The surface our binder covers is formed mostly by β-strands, where exposed isoleucines and leucines lie beside a cluster of acidic side chains. It belongs to a TRAM domain-containing protein from Bacteroidota, possibly just one domain of the whole, and the binder is a nanobody of 124 residues. Everything we discuss, structures and binding effects alike, is computed rather than measured.

Here is the target: MGGGGSYSRYSRRIPDNNPEDNCDKLHFITDLQKIQQNITKYNVDDILEVKLDVVNNIYVEGNHGICGYITAMSATQLIRCLKKGKQFIATILSISNTSCRVEVTPL

And here is the starting nanobody: QVQLVESGGGLVQAGGSLKVSCAASGREDNILFTAWFRQAPGKEREFVSGIGRRGGKFYADSVKGRFTISRDNTKNTVSLQMDSLKPEDTAVYYCAAFERTSDDGGNLELETYWGQGTQVTVSS

Here is the predicted structure of the unmutated complex.
Amino acid sequence: MGGGGSYSRYSRRIPDNNPEDNCDKLHFITDLQKIQQNITKYNVDDILEVKLDVVNNIYVEGNHGICGYITAMSATQLIRCLKKGKQFIATILSISNTSCRVEVTPL
Amino acid sequence: QVQLVESGGGLVQAGGSLKVSCAASGREDNILFTAWFRQAPGKEREFVSGIGRRGGKFYADSVKGRFTISRDNTKNTVSLQMDSLKPEDTAVYYCAAFERTSDDGGNLELETYWGQGTQVTVSS
């Protein structure tokens, strides 16, 4: 089960109440925060890397530098998964000079 | 439909190099992300490296600095140059293409297409 607005494609027999992080199912849509001025260099469908800095800020970075930050409700789980070495991409769904909506997908 | 064909696997001594390649055909213009995964016996399939349509490159920590992904747009081919190979790199390597899908509900998902896999074996 992912964050707001996302869907799980599976209804297989996986218990929902387990306390463990399921990093393979952490999949959600969010608007990036702290949008950087280089945002104008990116386009819909661009694939970005989801990264963690030393103070646990989640940022999203492409070939033209950092695009913005993730502070969504799933951020705590995402931090734990990133610290375990699980990788995620962010796919740009919509973009303007001041906004960027991404879909975060585990690899 | 998208078709993926891998090549270039084989047997190599530790410290050696191999290049695996993935040729795409069909609806390759819809592919947003092409990636290599690997699966060793008794382990789950894991991400190795990927490349976005606009050139962004991604690597798992375990292969950074040793593996290099590249794309030849004239041949619709994505390649993984694997240097400084270790026995731990032994696995079947799978090419995967991530295609944007849309449905009437406005949901966007990446649909994954897989190649057949190519065996890479690194001997001690």

We number each chain sequentially, without an antibody scheme. At the outset, the binder's Phe33, Phe37, Phe47 and Phe58 cover a largely hydrophobic stretch that includes the target's Ile47, Ile89 and Leu107, while its Arg53, Arg54 and Arg100 form salt bridges with the target's Asp45 and Asp46. Each variant is built on the best design so far, which we call the current lead.

## Serine at 58

F58S, applied to this binder, yields a looser predicted binder of the target. Phe58, in CDR2, lies across the target's Ile47, Leu48 and Glu49. Serine reaches only Ile47, and the nanobody adopts a different pose. A small, polar side chain is probably a poor cover for this partly hydrophobic strand, and we keep the starting design.

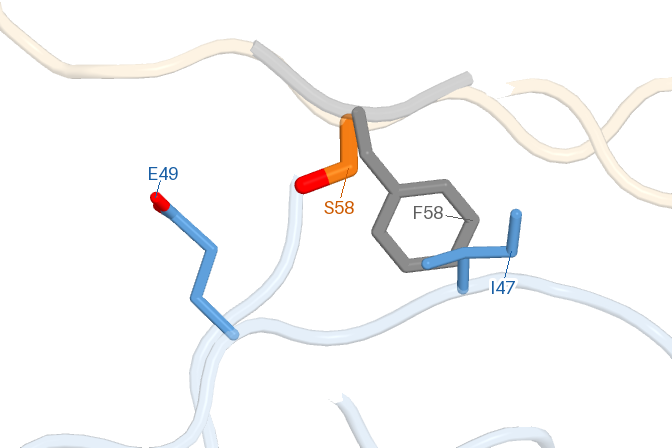
F58S near the target's Ile47 and Glu49, with the old binder laid onto the new pose, the old side chain gray, the new one orange and target residues blue. The close-ups each come from a single predicted structure, whose polar contacts are dashed; the text goes by what most predictions agree on, which may be fewer bonds.

## Tyrosine at 100

In simulations of the complex, the R100Y variant is predicted to bind far less favorably than the current lead. Arg100, in CDR3, makes a salt bridge with the target's Asp45. With tyrosine there, no reliable pose emerges, so we cannot describe new contacts. Losing a positive charge beside the aspartate is the likely cause.

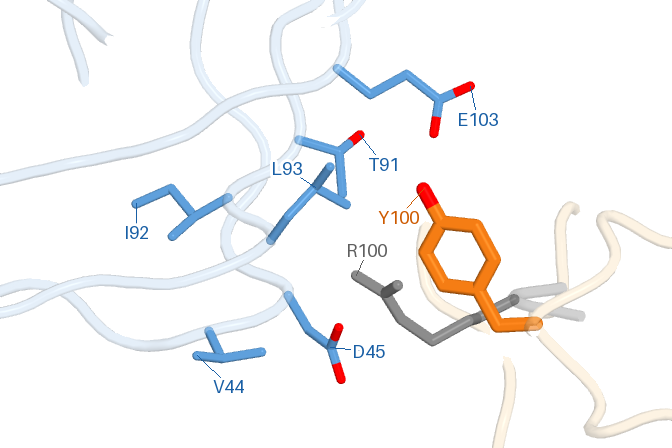
R100Y laid onto the earlier pose, near the target's Asp45, Thr91, Leu93 and Glu103.

## Asparagine at 59

Against the current lead, the Y59N variant roughly ties on predicted affinity. The binder's Tyr59, in CDR2, only grazes the target's Gln87, and asparagine finds no lasting partner as the pose shifts. The ring seems to contribute little, but replacing it gains nothing, so tyrosine stays.

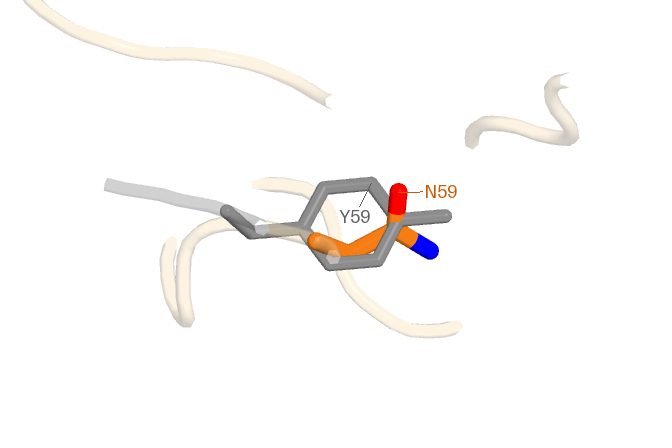
Y59N, with no target residue close enough to be drawn.

## Valine at 32, tryptophan at 58

L32V/F58W yields a binder expected to hold the target more loosely. In CDR1, Leu32 rests against the target's Asp45, whereas the shorter valine merely brushes Ile47. Tryptophan keeps the target's Ile47 and Glu49 but loses Leu48. The pose shifts, bringing the binder's Leu110 against the target's Thr105. Either mutation could be responsible, and neither is kept.

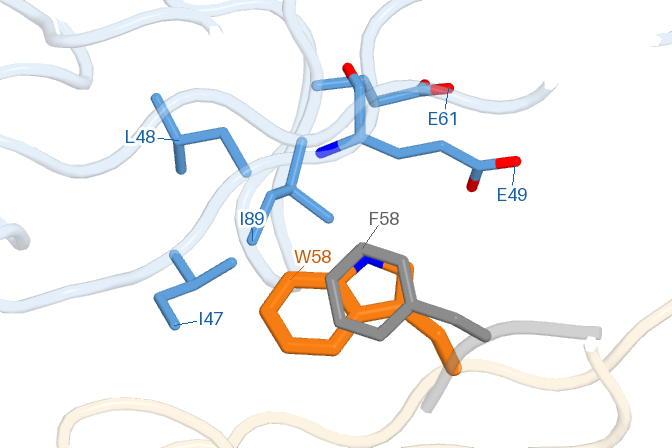
F58W beside the target's Ile47, Leu48, Glu49 and Ile89.

## Proline at 107, valine at 112

N107P/T112V is predicted to bind more favorably than the current lead, and takes its place. Neither original CDR3 residue has a steady hold on the target. Afterward, Pro107 just reaches the target's Ile29, and Val112 still has no regular partner. Proline may stiffen the loop usefully, but the contacts hardly explain the gain, and we cannot credit either mutation alone.

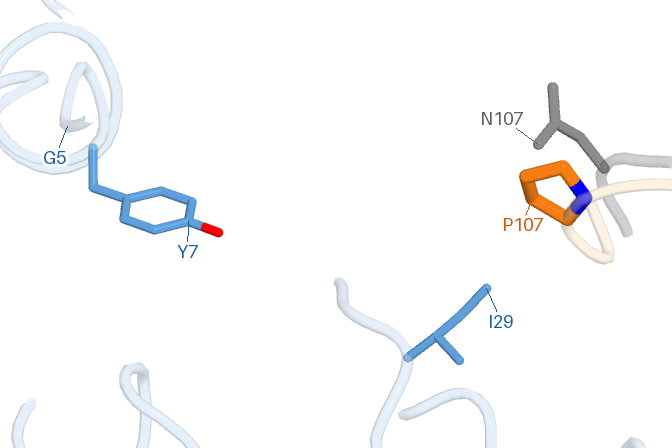
N107P with the target's Gly5, Tyr7 and Ile29.

## Tyrosine at 100 on the new lead

Against this new lead, R100Y loses heavily on predicted affinity. This time we have a pose to inspect. The salt bridge to the target's Asp45 is gone, and tyrosine only skims Leu93 and Glu103. As the binder shifts, its Leu32 leaves Asp45, its Arg54 moves against that residue, and its Phe98 and Leu110 meet the target's Thr105. Apparently this new packing cannot replace the charge pair.

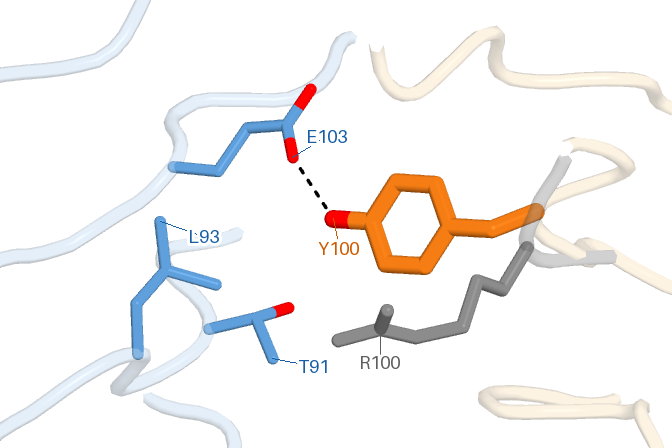
R100Y near the target's Thr91, Leu93 and Glu103, with the old binder laid onto the new pose.

## Tyrosine at 98

F98Y yields a binder predicted to be about equivalent to the current lead. Either ring at this CDR3 position sits against the target's Leu107, although the pose shifts. The added hydroxyl seems tolerated without being useful, so we retain phenylalanine.

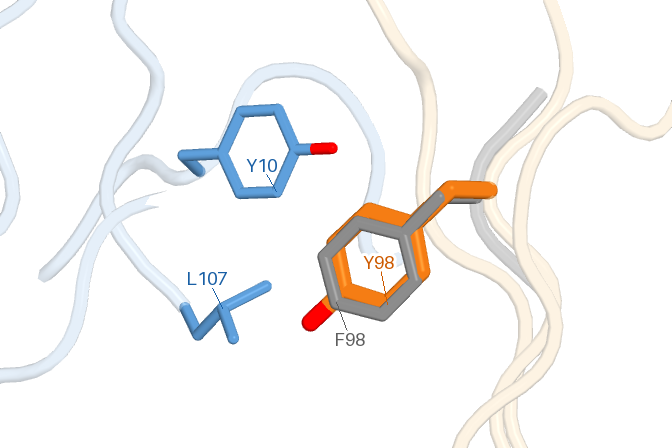
F98Y near the target's Tyr10 and Leu107, with the old binder laid onto the new pose.

## Tyrosine at 58, valine at 107

The modelled F58Y/P107V variant binds less favorably than the current lead. Like Phe58, tyrosine touches the target's Ile47, Glu49 and Ile89, but it gives up Leu48 and adds a hydrogen bond to Glu49. Valine loses proline's light touch on the target's Ile29, and the pose is different. We cannot divide the blame, but notice that a new hydrogen bond does not guarantee a gain.

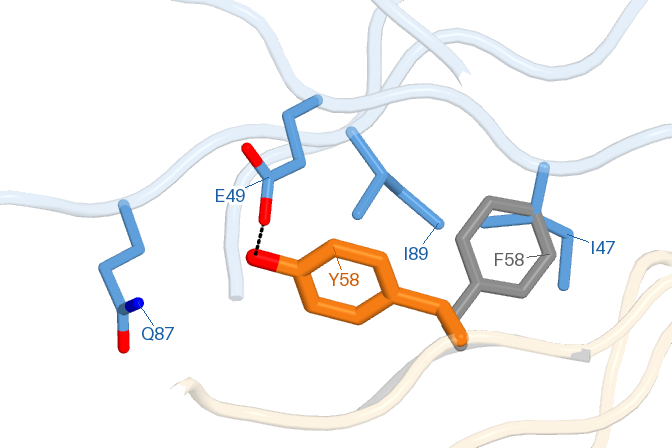
F58Y among the target's Ile47, Glu49, Gln87 and Ile89, with the old binder laid onto the new pose.

## Tyrosine at 52, glutamine at 100

Against the current lead, G52Y/R100Q loses by a wide margin on computed affinity. Gly52, in CDR2, lies just within reach of the target's Ile47, and Arg100 pairs with its Asp45. The variant has no dependable pose. A large ring may not fit where glycine sits, and neutral glutamine cannot form a salt bridge; either might be enough.

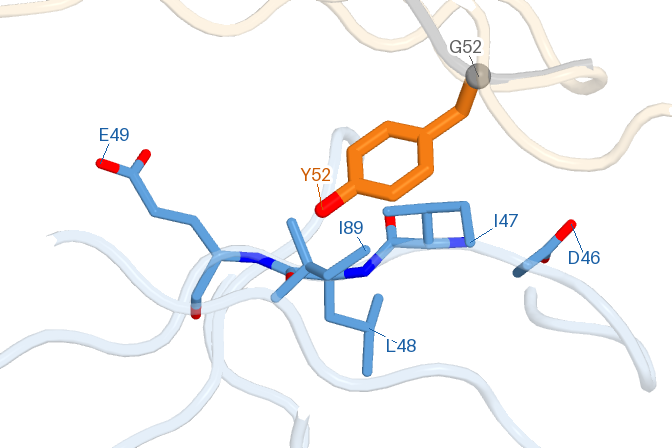
G52Y laid onto the earlier pose, near the target's Asp46, Ile47, Leu48 and Glu49.

## Histidine at 32

L32H, applied to the current lead, yields a looser binder in the prediction. Where leucine leans on the target's Asp45, histidine lies against Ile47 and Thr91 and hydrogen bonds to the threonine. The pose shifts, with the binder's Arg54 meeting the target's Asp45 and its Leu110 meeting Thr105. Leucine's shape may simply fit better, though the contacts do not settle this.

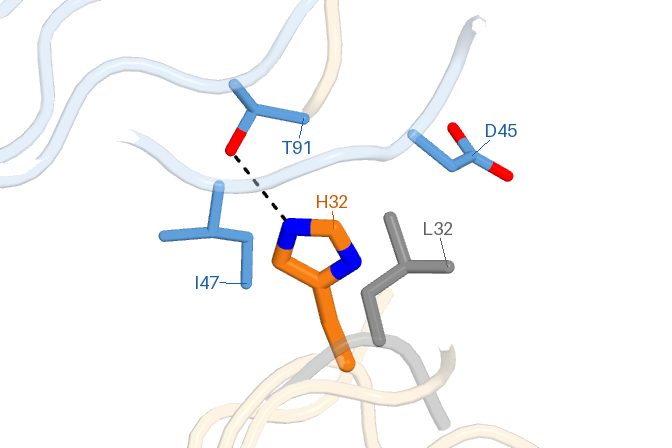
L32H with the target's Asp45, Ile47 and Thr91.

## Leucine at 56

In simulations, the G56L variant is predicted to bind more favorably than the current lead. Gly56, in CDR2, scarcely reaches the target's Asn63, while leucine nestles against both Asn63 and Leu48. With a shift in pose, the binder's Leu32 gains the target's Ile47 and its Arg54 leaves Asn43. The likely benefit is covering hydrophobic surface that glycine leaves bare. We carry Leu56 forward.

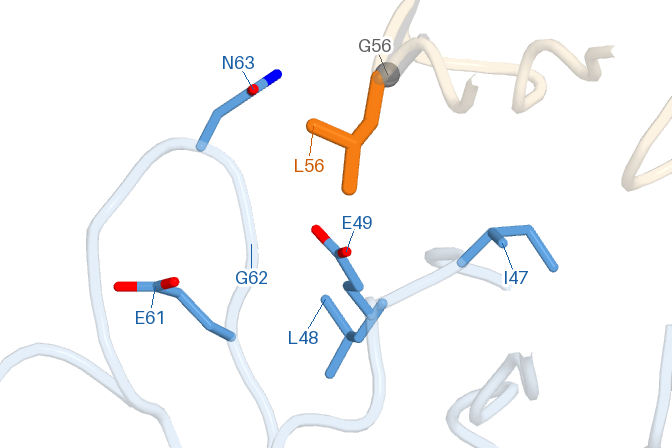
G56L near the target's Leu48, Gly62 and Asn63, with the old binder laid onto the new pose.

## Tryptophan at 108

Against the current lead, L108W about ties on predicted affinity. Leu108, in CDR3, by now contacts the target's His27, Phe28 and Glu103. Tryptophan trades these for Ile29 and Leu93, and the shifted pose brings the binder's Glu109 against the target's His27. The exchange looks even, and the lead is unchanged.

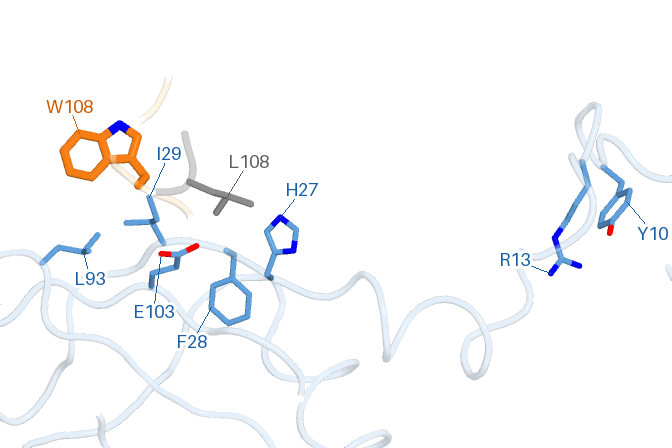
L108W among the target's His27, Phe28, Ile29, Leu93 and Glu103.

## Isoleucine at 105

G105I yields a binder that we expect to roughly match the current lead. Neither glycine nor isoleucine at this CDR3 position makes lasting contact with the target. The extra hydrophobic bulk presumably has nothing to cover, and we leave it out.

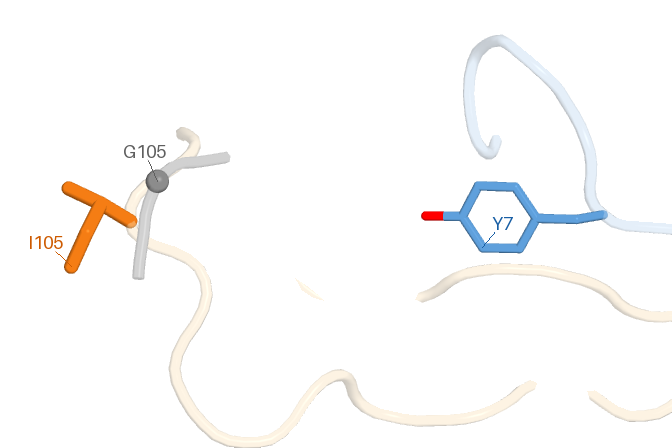
G105I with the target's Tyr7.

## Lysine at 100, phenylalanine at 108

The R100K/L108F variant is computed to bind more favorably and becomes the current lead. Lysine preserves arginine's packing and salt bridge with the target's Asp45. Phenylalanine keeps leucine's partners on the target, His27, Phe28 and Glu103, and adds Ile29. The pose shifts, also placing the binder's Glu109 near the like-charged Asp45. Broader packing with the charge intact is a plausible explanation, but neither mutation is tested alone.

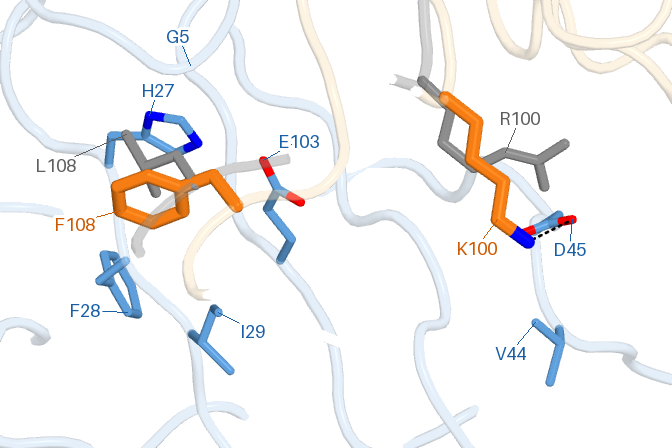
R100K/L108F with the target's His27, Phe28, Ile29, Asp45 and Glu103.

## Valine at 32

Against the current lead, L32V, now on its own, loses on predicted affinity. Valine touches the same target residues as leucine, Asp45 and Ile47, and the shifted pose even moves the binder's Glu109 away from Asp45. So the contacts do not explain the loss. Perhaps the shorter side chain fills the space less snugly.

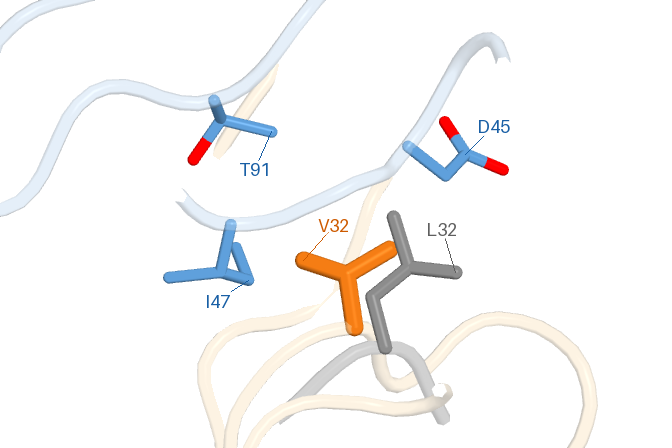
L32V beside the target's Asp45, Ile47 and Thr91.

## Tyrosine at 98, glutamine at 111

F98Y/E111Q yields a binder about equivalent to the current lead in modelled affinity. Phe98 now contacts the target's Thr105 and Leu107, and tyrosine keeps only Leu107. Position 111, also in CDR3, has no steady partner either way. The binder's framework Glu44 no longer sits near the target's like-charged Asp24, but there is no net benefit, and neither mutation is kept.

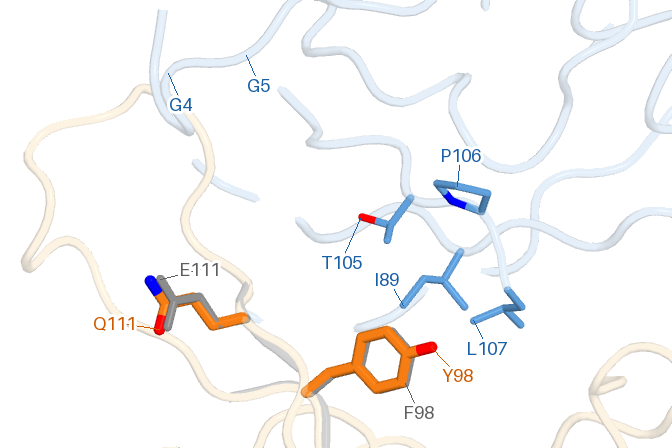
F98Y/E111Q with the target's Ile89, Thr105, Pro106 and Leu107.

## Isoleucine at 58

From simulations of the complex, F58I is expected to bind more favorably than the current lead, and we carry it forward. Phenylalanine spans the target's Ile47, Leu48, Glu49 and Ile89, yet isoleucine touches only Glu49. Meanwhile the binder's Leu56 gains the target's Ile47 and Gly62. A compact hydrophobic residue may let that neighboring leucine settle in. The earlier substitutions at 58 all had glycine at 56, so context may matter.

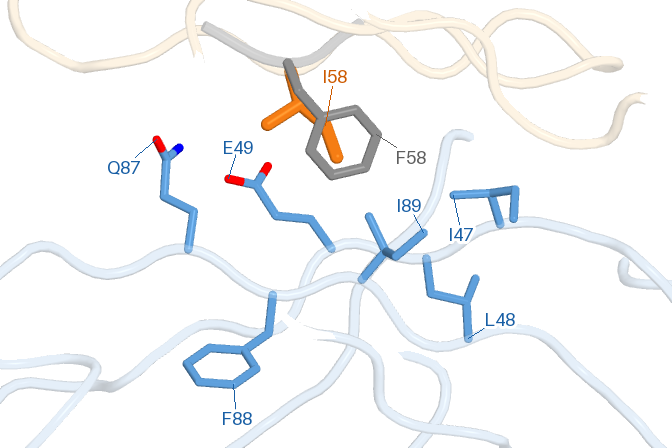
F58I near the target's Ile47, Leu48, Glu49 and Ile89.

## Asparagine at 52, histidine at 56

Against the current lead, G52N/L56H loses on computed affinity. Asn52 presses on the target's Ile47, which glycine only grazes, and hydrogen bonds to its backbone. His56 keeps Gly62 and Asn63, hydrogen bonding to the latter, but surrenders leucine's contacts with Ile47 and Leu48. The binder's Phe98 gains the target's Ile89, while its Arg53 loses the salt bridge to Asp45. The new hydrogen bonds probably fail to repay the lost packing and charge pair.

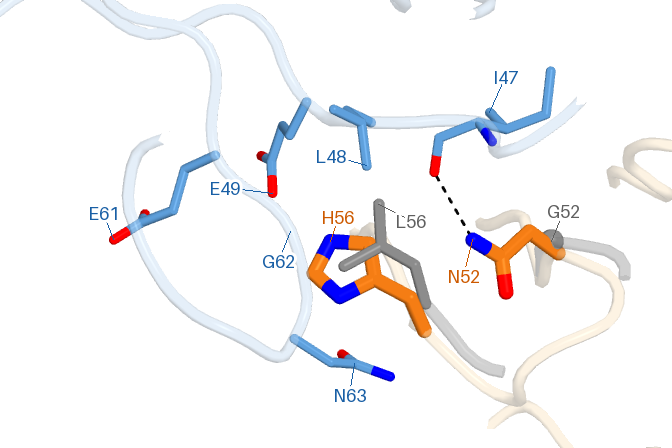
G52N/L56H with the target's Ile47, Leu48, Gly62 and Asn63.

## Valine at 33, isoleucine at 52

F33V/G52I yields a far looser predicted binder. Phe33, in CDR1, spans the target's Ile47, Ile89 and Leu107; valine retains only Leu107, while Ile52 makes fuller contact with Ile47 than glycine does. In the shifted pose, the binder's Leu32 leaves the target's Asp45 and its Phe37 leaves Leu107. Its Phe108 gains a backbone hydrogen bond to Glu103, its Leu110 meets Thr105 and its Glu44 moves away from Asp24, evidently without compensating. A hollowed hydrophobic center, crowding at 52, or both could be responsible.

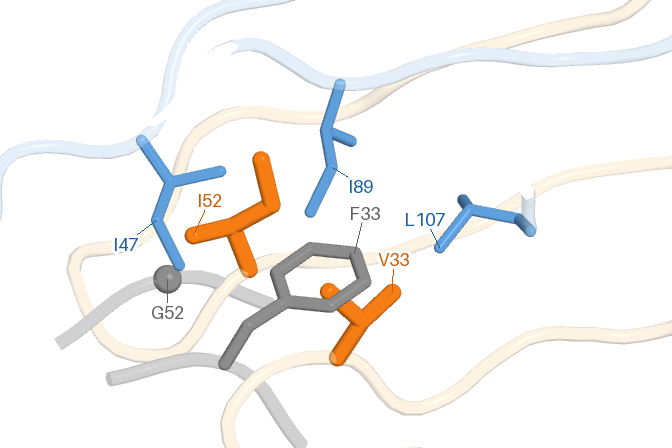
F33V/G52I with the target's Ile47, Ile89 and Leu107.

## What this target wants

Our best design carries G56L/F58I/R100K/N107P/L108F/T112V. It has a confidently modelled interface and is predicted to bind far better than the start.

Here is its sequence: QVQLVESGGGLVQAGGSLKVSCAASGREDNILFTAWFRQAPGKEREFVSGIGRRGLKIYADSVKGRFTISRDNTKNTVSLQMDSLKPEDTAVYYCAAFEKTSDDGGPFELEVYWGQGTQVTVSS

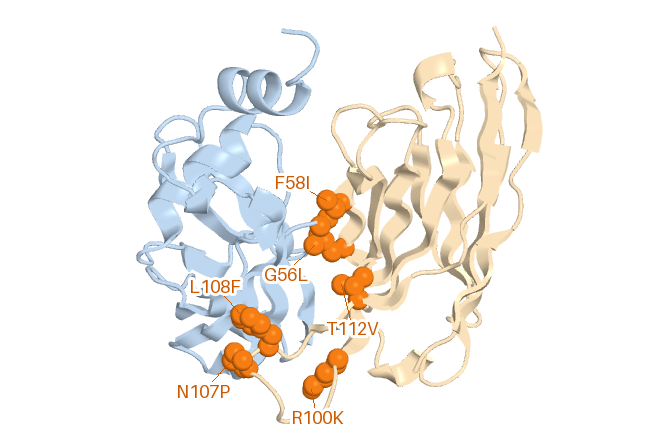
The final complex, with the target pale blue, the binder pale orange and side chains that differ from the start as orange spheres.

The predictions favor positive charge facing the target's Asp45 and Asp46, supplied by the binder's Arg53, Arg54 and a lysine or arginine at 100. Every variant that removes the charge at 100 fares far worse.

They also favor hydrophobic cover. The binder's Phe33, Phe37, Phe47 and Phe98 gather around the target's Leu107, with Phe33 extending to Ile47 and Ile89. Leucine is preferred at binder position 32, over valine or histidine, and at 56, where it covers the target's Ile47 and Leu48 alongside a compact Ile58. In CDR3, Phe108 lies over the target's His27, Phe28 and Ile29, although it arrives with Lys100, just as Pro107 arrives with Val112, so their separate worth is unknown.

Finally, the predictions argue against serine at binder position 58 and against trading hydrophobic packing for hydrogen bonds. Gly52 looks best left alone, with the caution that it is only ever changed alongside another residue. The mutations tried at binder positions 59, 98, 105 and 111 make little predicted difference.